Mutating a nanobody against a Herbaspirillum C40 family peptidase

The starting design is a nanobody of 119 residues directed at a C40 family peptidase from Herbaspirillum. All structures and outcomes here are computed predictions, and none has been tested experimentally.

Target sequence, possibly one domain of the protein: MPSFLRPWLLPILCLVNAAAGAGEIPASSARFAAHALSSLSSGIRYKFGGTDPDSGLDCSAFIALLYKDAGGGDLPRTAREISTVGVRVAAGAMQPGDLVFFRDGQRGIAHVGIYVGGENFVHASRKHGVIYQSRLSEPYWKSRFKGARRLPQSTPIFSHHREAQ

Starting nanobody: EVQLQESGGGLVQAGGSLRLSCAASGRTSSINAMGWFRQAPGKEREFVAEIWMNDGSTYYADSVKGRFTISRDNAKNTVYLQMNSLKPEDTAVYYCAAVDFSAANGKYWGQGTQVTVSS

The predicted pose of the binder on its target:
């Protein structure tokens, strides 16, 4: 079953249905984080350059798939491009559903995952070959961390949303 | 586990400058980022600036870019906020914050320091 949305539908629906400031309740940060957690059991493999969940996904394709399944619009293809979408989130303001970005030496941002609370994020892991939960406190990830972004909750990013620059 | 002590607040005329300091003590080697937030009366606490310990990267709220500079002295476990060209709307309690992702409740706050900018 290529769809990984089904396992999470029931337990998550009650989290935030009357969020202040917006009428776009279905596309909440909690829904996005729950999609990420549900995907840990999906069987999706890591594949460099992959865009098809049946044959494997890379880090940015995984994020784009989850965002689309959560009711979002299309995201750019690469982690670097995605790192310019939405609004920047200070370390002290991170919440589940925020994207977390990591550098690869001097090549800049090369990896992206979804923060799920505590020290944890979910990503398509090249090292583990699957969708995997890693820790921000692990030395490898801590040393490479380059920031966080919050995607729009219910409005397609590329059509109407004007973020402060 | 981590304690933060701010200093350097006070009263200053518009156009003036202040330098805030935040000294960290306790389990400081695990801190991922330090920064400043502020809260004006009747408003929500808002982000001002942060610096990341892994590479020294800095980030600023749009309202303070070009006027405020965050920096660190790793030998003293201290971060600074140099505030130039101050405006009355910068009047707030300024809070130092630190984030340690390896701790279960790894968000730490200082007690705050008042900055008052008279017009």
């Amino acid at each position: 079953m290529p769809s990984f949305l089904r396992p999470w539908l029931l337990p998550i629906l009650c989290l935030v249905n009357a969020a202040a400031g917006a009428g776009e309740i279905p596309a909440s940060s909690a829904r996005f984080a729950a999609h990420a957690l549900s995907s840990l059991s999906s069987g999706i493999r890591y594949k460099f350059g992959g865009t098809d969940p049946d044959s494997g996904l890379d880090c940015s394709a995984f994020i784009a798939l989850l965002y689309k399944d959560a009711g979002g619009g299309d995201l750019p293809r690469t982690a670097r491009e995605i790192s310019t979408v939405g609004v920047r989130v200070a370390a002290g303001a991170m919440q589940p559903g925020d994207l977390v970005f990591f550098r690869d030496g001097q090549r800049g941002i090369a990896h992206v995952g979804i923060y799920v609370g505590g020290e944890n994020f979910v990503h398509a892991s090249r090292k583990h070959g699957v969708i995997y939960q890693s820790r921000l406190s692990e030395p490898y990830w801590k040393s490479r961390f380059k920031g966080a972004r919050r995607l729009p909750q219910s409005t397609p990013i590329f059509s109407h949303h004007r973020e402060a620059q | 586990e981590v304690q933060l002590q701010e200093s350097g607040g006070g009263l200053v005329q518009a156009g003036g400058s202040l330098r805030l300091s935040c000294a960290a003590s306790g389990r400081t080697s695990s801190i991922n980022a330090m920064g400043w937030f502020r809260q004006a009366p009747g408003k929500e606490r808002e982000f001002v600036a942060e610096i990341w310990m892994n590479d020294g990267s800095t980030y600023y709220a749009d309202s303070v870019k070009g006027r405020f500079t965050i920096s660190r002295d790793n030998a003293k476990n201290t971060v600074y906020l140099q505030m130039n060209s101050l405006k009355p709307e910068d009047t707030a309690v300024y809070y130092c914050a630190a984030v340690d992702f390896s701790a279960a409740n790894g968000k730490y706050w200082g007690q705050g320091t008042q900055v008052t900018v008279s017009s």

Residues are numbered sequentially along each chain, without an antibody numbering scheme.

The nanobody sits across the target's loop from Arg88 to Met94 and the stretch from Lys142 to Lys146. In its CDR2, Glu50 forms a salt bridge with target Arg88, Asp55 pairs with target Arg103 and Lys146, and Asn54 hydrogen-bonds to the target backbone. Binder Phe47, Trp52 and Tyr59 rest against target Ala90, Ala91 and Arg88, respectively. From CDR3, Val99 meets target Ala91, Phe101 lies against Met94 and Leu136, and Lys107 reaches Gly92. Each round mutates the current lead, initially this design, and is compared with it.

Round 1 changes binder Trp52 to Met and Lys107 to Leu. The tryptophan lies against target Ala91 and Phe145, while the lysine touches Gly92 and hydrogen-bonds to the backbone of Gly92 and Met94. The pair comes out ahead in the prediction and becomes the current lead. Met52 keeps the Phe145 contact, Leu107 only grazes Gly92, and the backbone of binder Ser29 gains a hydrogen bond to target Lys142. A slimmer, flexible residue at 52 may let the loops settle, or losing the charge at 107 may make burial easier, but neither mutation can be credited separately.

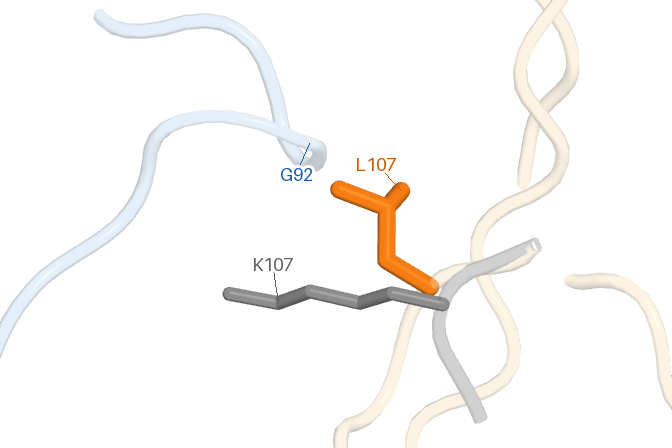
Lys107 to Leu beside target Gly92, with the old side chain gray, the new one orange and target residues blue. Each close-up shows one of several predicted models, with close polar atoms joined by dashes; some don't hold up in repeat predictions, and the text doesn't count them.

Round 2 takes Val99 to Ile in CDR3, where the valine rests on target Ala91. The result is a large predicted loss. The variant cannot be placed reliably on the target, so it has no contacts to interpret. Isoleucine adds just one methylene group, which suggests that space here is tight.

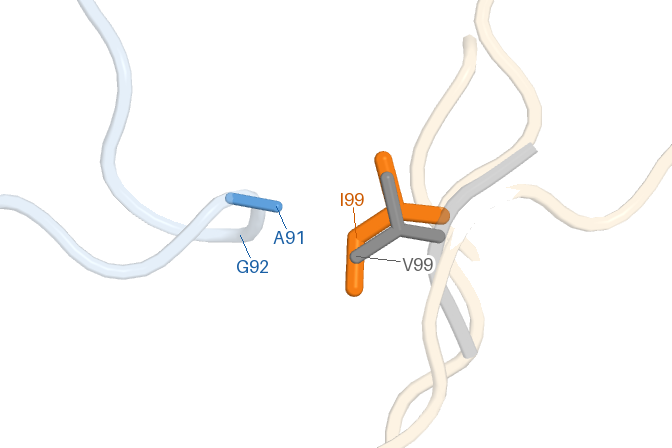
Val99 to Ile, with target Ala91 and Gly92.

In round 3, two CDR2 residues change: Asn54 to His and Tyr59 to His. The asparagine hydrogen-bonds to the backbone of target Lys142 and Phe145, and the tyrosine lies along Arg88. This variant falls far behind in the prediction, with no dependable binding mode. A histidine ring may not match the geometry of the small amide at 54, or may cover Arg88 less well at 59.

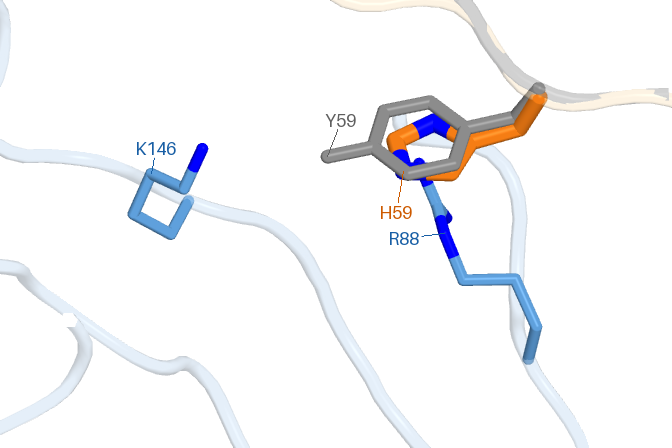
Tyr59 to His, with target Arg88 and Lys146.

Round 4 mutates Asp55 to Gly. The aspartate forms salt bridges with target Arg103 and Lys146. The change is predicted to weaken binding greatly, and the docking becomes uncertain. Glycine offers nothing to these positive side chains, and it may also make the CDR2 turn more flexible.

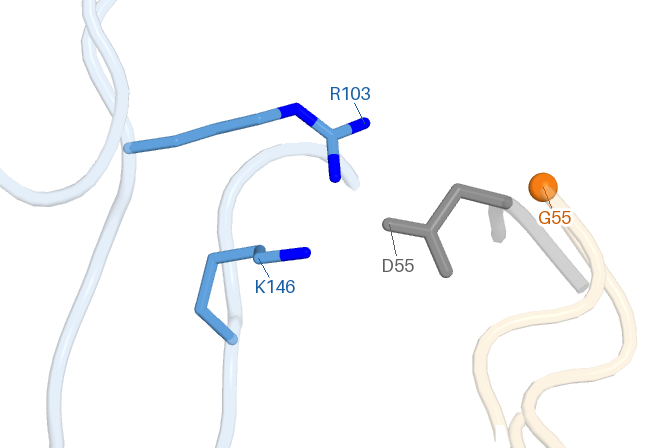
Asp55 to Gly, with target Arg103 and Lys146.

Round 5 changes Ser29 to Thr and Ser30 to Tyr in CDR1. Ser29 hydrogen-bonds through its backbone to target Lys142, which Ser30 only brushes. The predicted effect is about neutral, and the current lead is kept. The backbone bond passes to Tyr30, leaving Thr29 in marginal contact. Binder Ser57 gains a hydrogen bond to target Lys146, and Asp55 and Phe101 add contact with Arg103 and Phe145, respectively, while Glu50 loses its packing against Ala91. These exchanges may roughly cancel, and a bond made by the backbone need not depend much on the side chain.

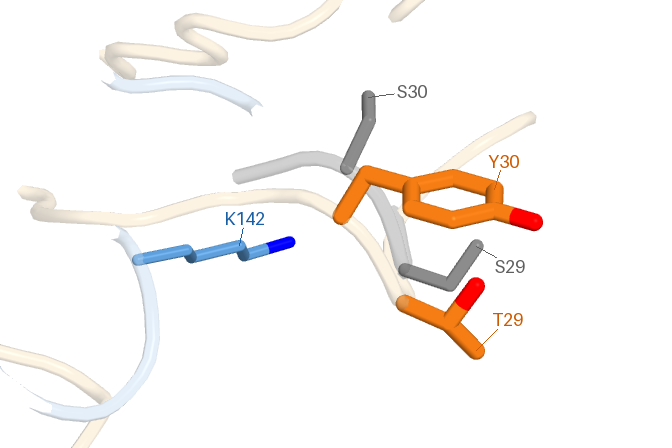
Ser29 to Thr and Ser30 to Tyr, with target Lys142.

Round 6 tries Phe101 to Tyr. In the current lead, this CDR3 ring nestles against target Met94, Glu119 and Leu136. The variant is a much poorer predicted binder and has no trustworthy placement. The only addition is a hydroxyl, so the site may lack either room at the ring's tip or a well-placed hydrogen-bond partner.

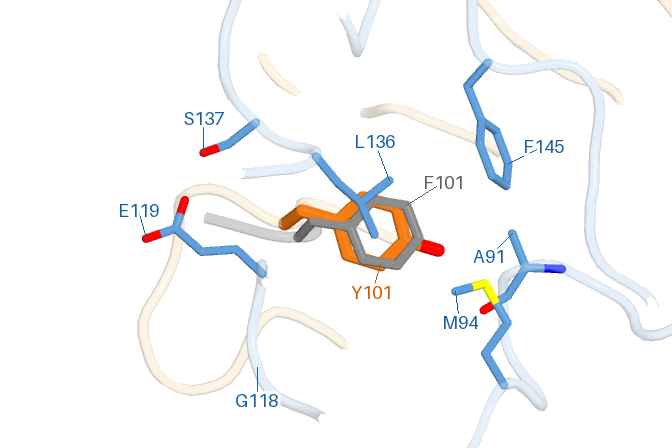
Phe101 to Tyr, with target residues including Met94, Glu119 and Leu136.

Round 7 mutates the same residue, Phe101 to Glu, putting an acid where the ring meets target Met94, Glu119 and Leu136. The predicted effect is strongly negative, and no clear pose emerges. A carboxylate is probably ill suited to the nonpolar methionine and leucine, and Glu119 may repel it.

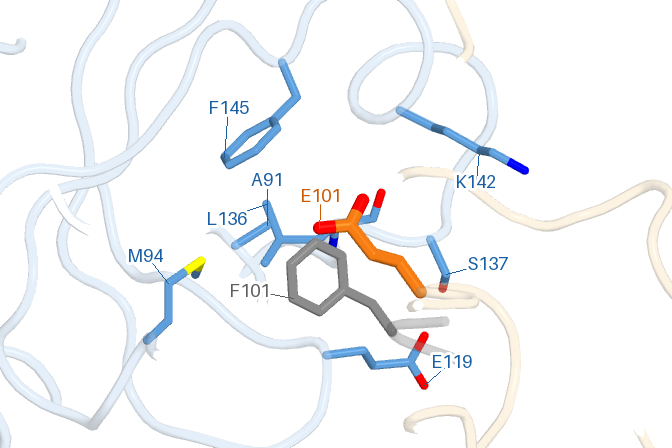
Phe101 to Glu, with target residues including Met94, Glu119, Leu136 and Phe145.

Round 8 combines Ile31 to Ala with Phe101 to Leu. Ile31, in CDR1, makes only light contact with target Lys142, while Phe101 occupies the Met94 and Leu136 patch. Together they come out far behind in the prediction, without a reliable complex. Leucine is nonpolar but may fail to fill the space of a flat ring, although trimming Ile31 could also contribute.

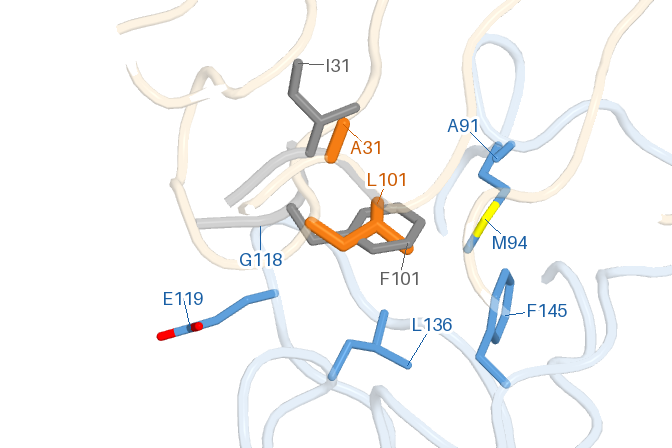
Phe101 to Leu and Ile31 to Ala, with target residues including Met94, Glu119 and Leu136.

Round 9 pairs Ile31 to Glu, at the edge of target Lys142, with Phe101 to Tyr, against Met94, Glu119 and Leu136. A large predicted loss follows, and the nanobody's position is unresolved. Tyr101 does comparable damage alone, so this says little about Glu31, except that an acid near Lys142 does not rescue the design.

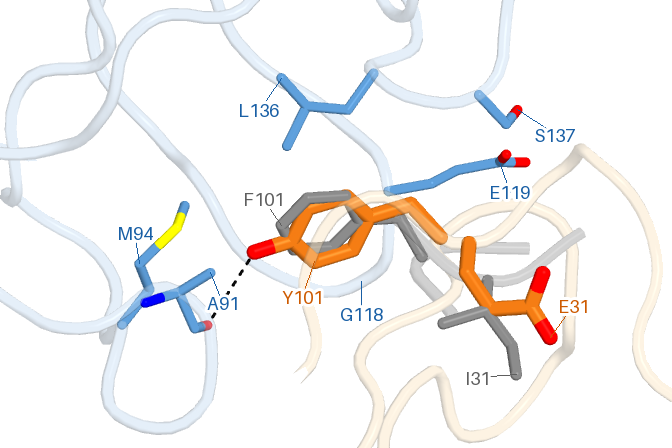
Phe101 to Tyr and Ile31 to Glu, with target residues including Met94, Glu119 and Leu136.

In round 10, the mutations are Asn32 to Lys and Val99 to Leu. The asparagine, in CDR1, leans on target Lys142, and the valine on Ala91. The pair is predicted to weaken binding sharply and yields no convincing arrangement. Lys32 would bring like charges together, and Leu99 would enlarge a position that already seems cramped. Either could be responsible.

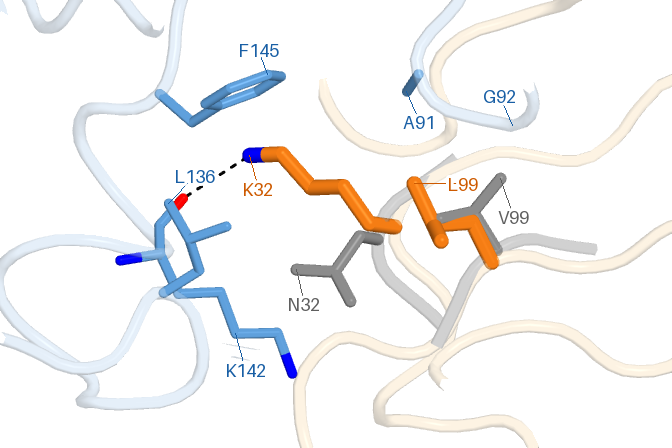
Val99 to Leu and Asn32 to Lys, with target residues including Ala91, Gly92 and Lys142.

Round 11 takes Glu50 to Met. The glutamate forms a salt bridge with target Arg88, lies against Ala90 and Ala91, and hydrogen-bonds to the Ala91 backbone. This is a far poorer predicted binder, whose placement is in doubt. Methionine has similar length but neither the charge nor the strong hydrogen-bond acceptors, so nonpolar contact alone seems insufficient here.

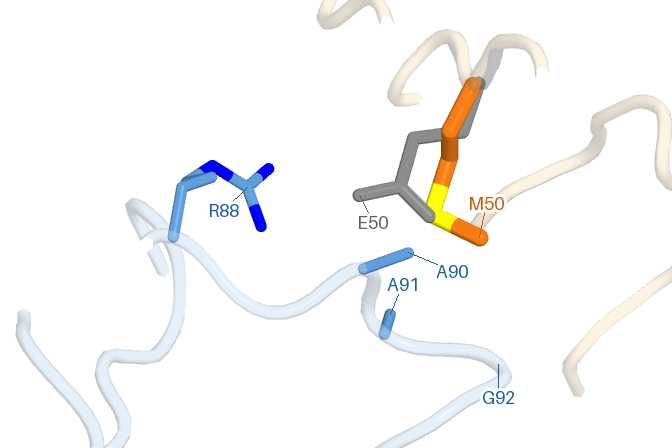
Glu50 to Met, with target Arg88, Ala90, Ala91 and Gly92.

Round 12 changes Asn54 to Ala and Tyr59 to Gln. The old residues bond to the backbone of target Lys142 and Phe145 and cover Arg88, respectively. The predicted effect is heavily negative, with no settled pose. Alanine cannot make side-chain hydrogen bonds, and glutamine lacks a broad aromatic face. As in round 3, both positions change together, so their shares of the loss are unknown.

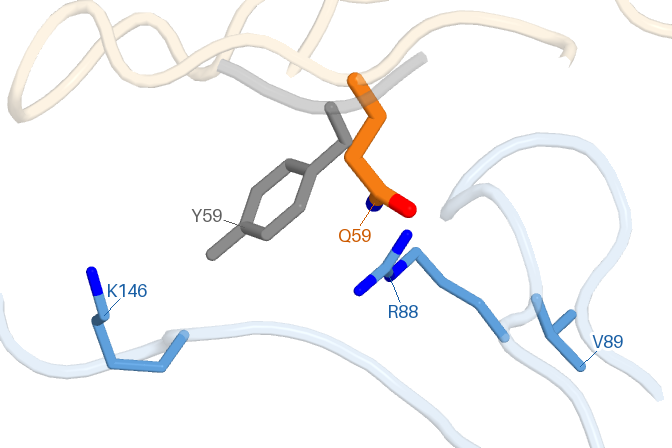
Tyr59 to Gln, with target Arg88, Val89 and Lys146.

Round 13 mutates Asn32 to Gln, lengthening the side chain that rests against target Lys142. This brings a predicted gain, and the variant becomes the current lead. Gln32 hydrogen-bonds to the Lys142 backbone and touches Phe145. The nanobody shifts on the target, and binder Glu50 gains a hydrogen bond to the Gly92 backbone. The extra methylene probably lets the neutral amide reach a partner that asparagine cannot.

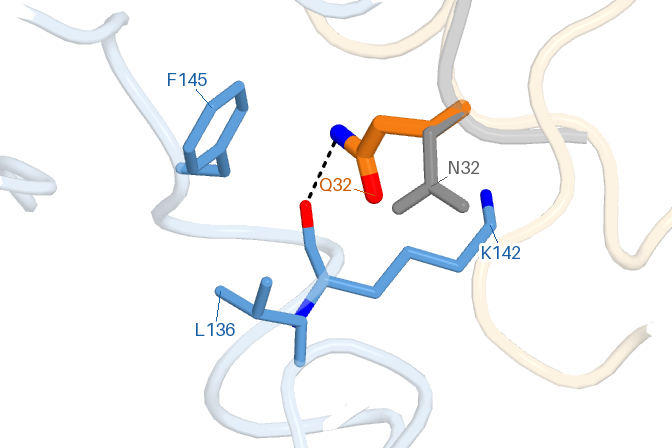
Asn32 to Gln, with target Leu136, Lys142 and Phe145.

Round 14 tries Val99 to Ile in the Gln32 background, where the valine still sits on target Ala91. It comes out far behind in the prediction. Ile99 contacts both Ala91 and Gly92, but the pose moves and binder Tyr59 loses a hydrogen bond that it makes to the Arg88 backbone in the current lead. The added bulk may push the nanobody out of register, so touching more of the target need not help.

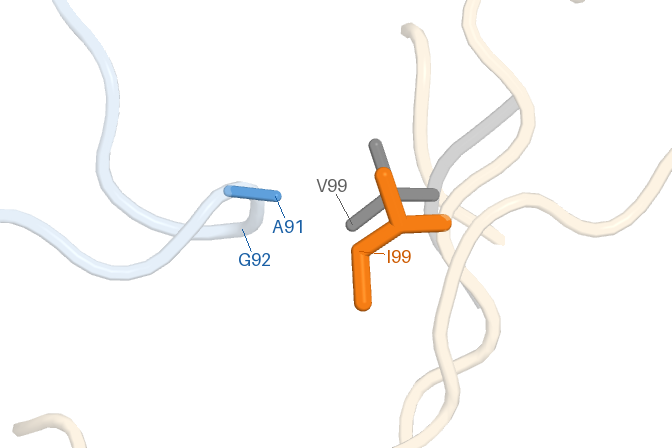
Val99 to Ile in the Gln32 background, with target Ala91 and Gly92.

Round 15 changes Leu107 to Ile in CDR3, where the leucine only skims target Gly92. The mutation is predicted to strengthen binding and is carried into the current lead. Ile107 sits properly against Gly92. Glycine leaves the target backbone exposed, and isoleucine, which branches closer to its own backbone than leucine does, probably fits that surface better.

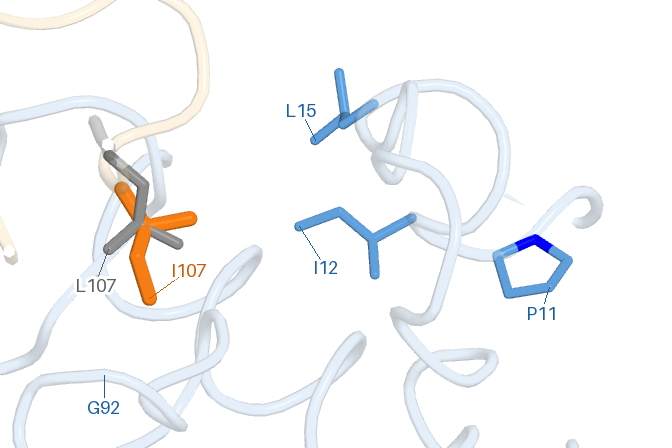
Leu107 to Ile, with target Gly92, Pro11, Ile12 and Leu15.

Round 16 combines Gln32 to Ala with Asn105 to Thr. Gln32 bonds to the target Lys142 backbone and touches Phe145, whereas Asn105, in CDR3, has no persistent target contact. The variant is a poorer predicted binder. Ala32 simply rests against Lys142, and Thr105 also makes no lasting contact. The pose shifts: binder Phe101 picks up target Ser137 and Phe145, but the backbone of binder Ile31 loses a hydrogen bond to Lys142. Removing the glutamine's amide is the likelier cause, though an indirect effect of Thr105 remains possible.

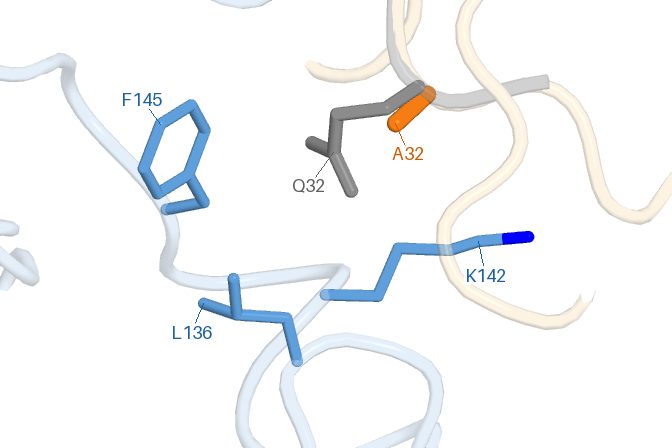
Gln32 to Ala, with target Leu136, Lys142 and Phe145.

Round 17 tests Val99 to Ile with Ile107 now present, the valine still meeting target Ala91. The predicted effect is negative, though less severe than in the earlier backgrounds. Ile99 again contacts Ala91 and Gly92. Those contacts do not themselves explain the loss, but the repeated result fits a space best filled by valine.

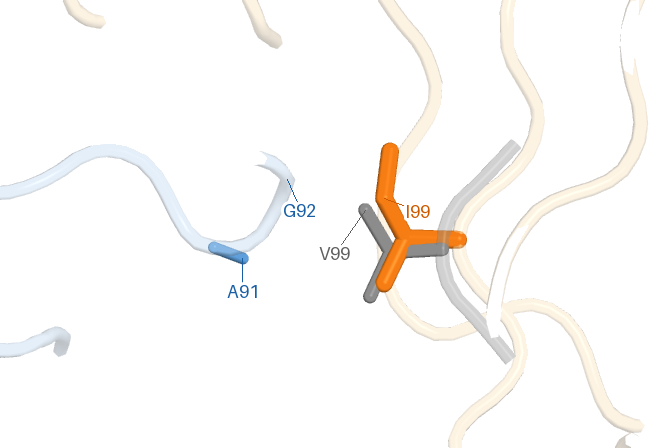
Val99 to Ile in the Ile107 background, with target Ala91 and Gly92.

Round 18 changes Asp55 to Gly and Ser57 to Thr in CDR2. Asp55 lies against target Arg103 and forms salt bridges with it and Lys146, while Ser57 has no regular contact. The outcome is a large predicted loss. Neither new residue engages the target consistently. Binder Ile31 and Asn54 also lose their hydrogen bonds to Lys142, and Gln32 loses contact with Phe145. Since Gly55 alone is very damaging in round 4, the aspartate probably anchors this whole side of the interface.

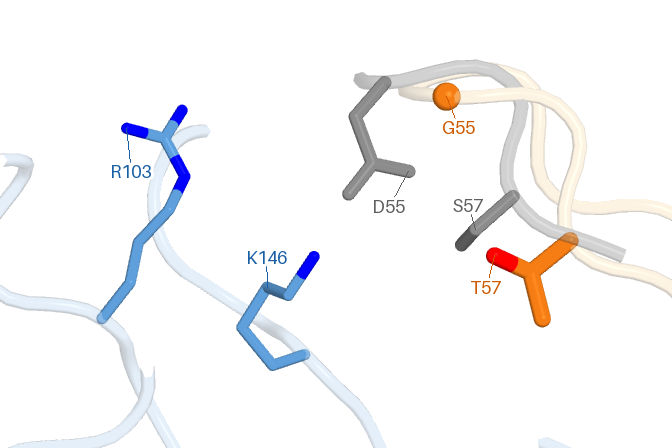
Asp55 to Gly and Ser57 to Thr, with target Arg103 and Lys146.

The best design overall is the one from round 15, which differs from the start by Asn32 to Gln, Trp52 to Met and Lys107 to Ile. It comes out far ahead of the starting design in the prediction, although confidence in its modelled interface is only moderate.

Final nanobody: EVQLQESGGGLVQAGGSLRLSCAASGRTSSIQAMGWFRQAPGKEREFVAEIMMNDGSTYYADSVKGRFTISRDNAKNTVYLQMNSLKPEDTAVYYCAAVDFSAANGIYWGQGTQVTVSS

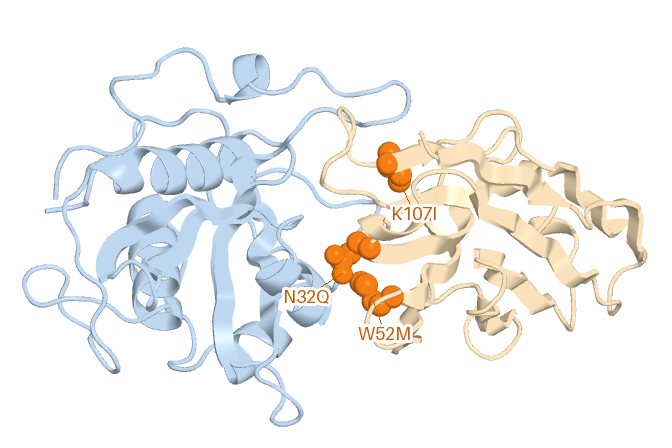
The whole final complex, with the target pale blue, the binder pale orange and the side chains that differ from the start as orange spheres.

For this target, the predictions favor a few well-placed polar groups around closely fitted nonpolar contacts. Binder position 55 calls for an acid facing target Arg103 and Lys146. Glutamate is preferred at 50, where the final model shows it bonding to the backbone of Ala91 and Gly92, without the initial salt bridge to Arg88. Glutamine at 32 has the reach to bond to the Lys142 backbone and touch Phe145. Asn54, bonding to the same stretch, and Tyr59, lying along Arg88, are best kept, though they are only ever changed together.

Among the nonpolar positions, the predictions favor phenylalanine at binder position 101 against target Met94 and Leu136, valine at 99 over Ala91, and isoleucine at 107 against Gly92. Methionine at 52 is compatible with Phe145, but its own contribution is not isolated. The changes to avoid are extra bulk at 99, a hydroxyl or negative charge at 101, and removal of the acids at 50 and 55.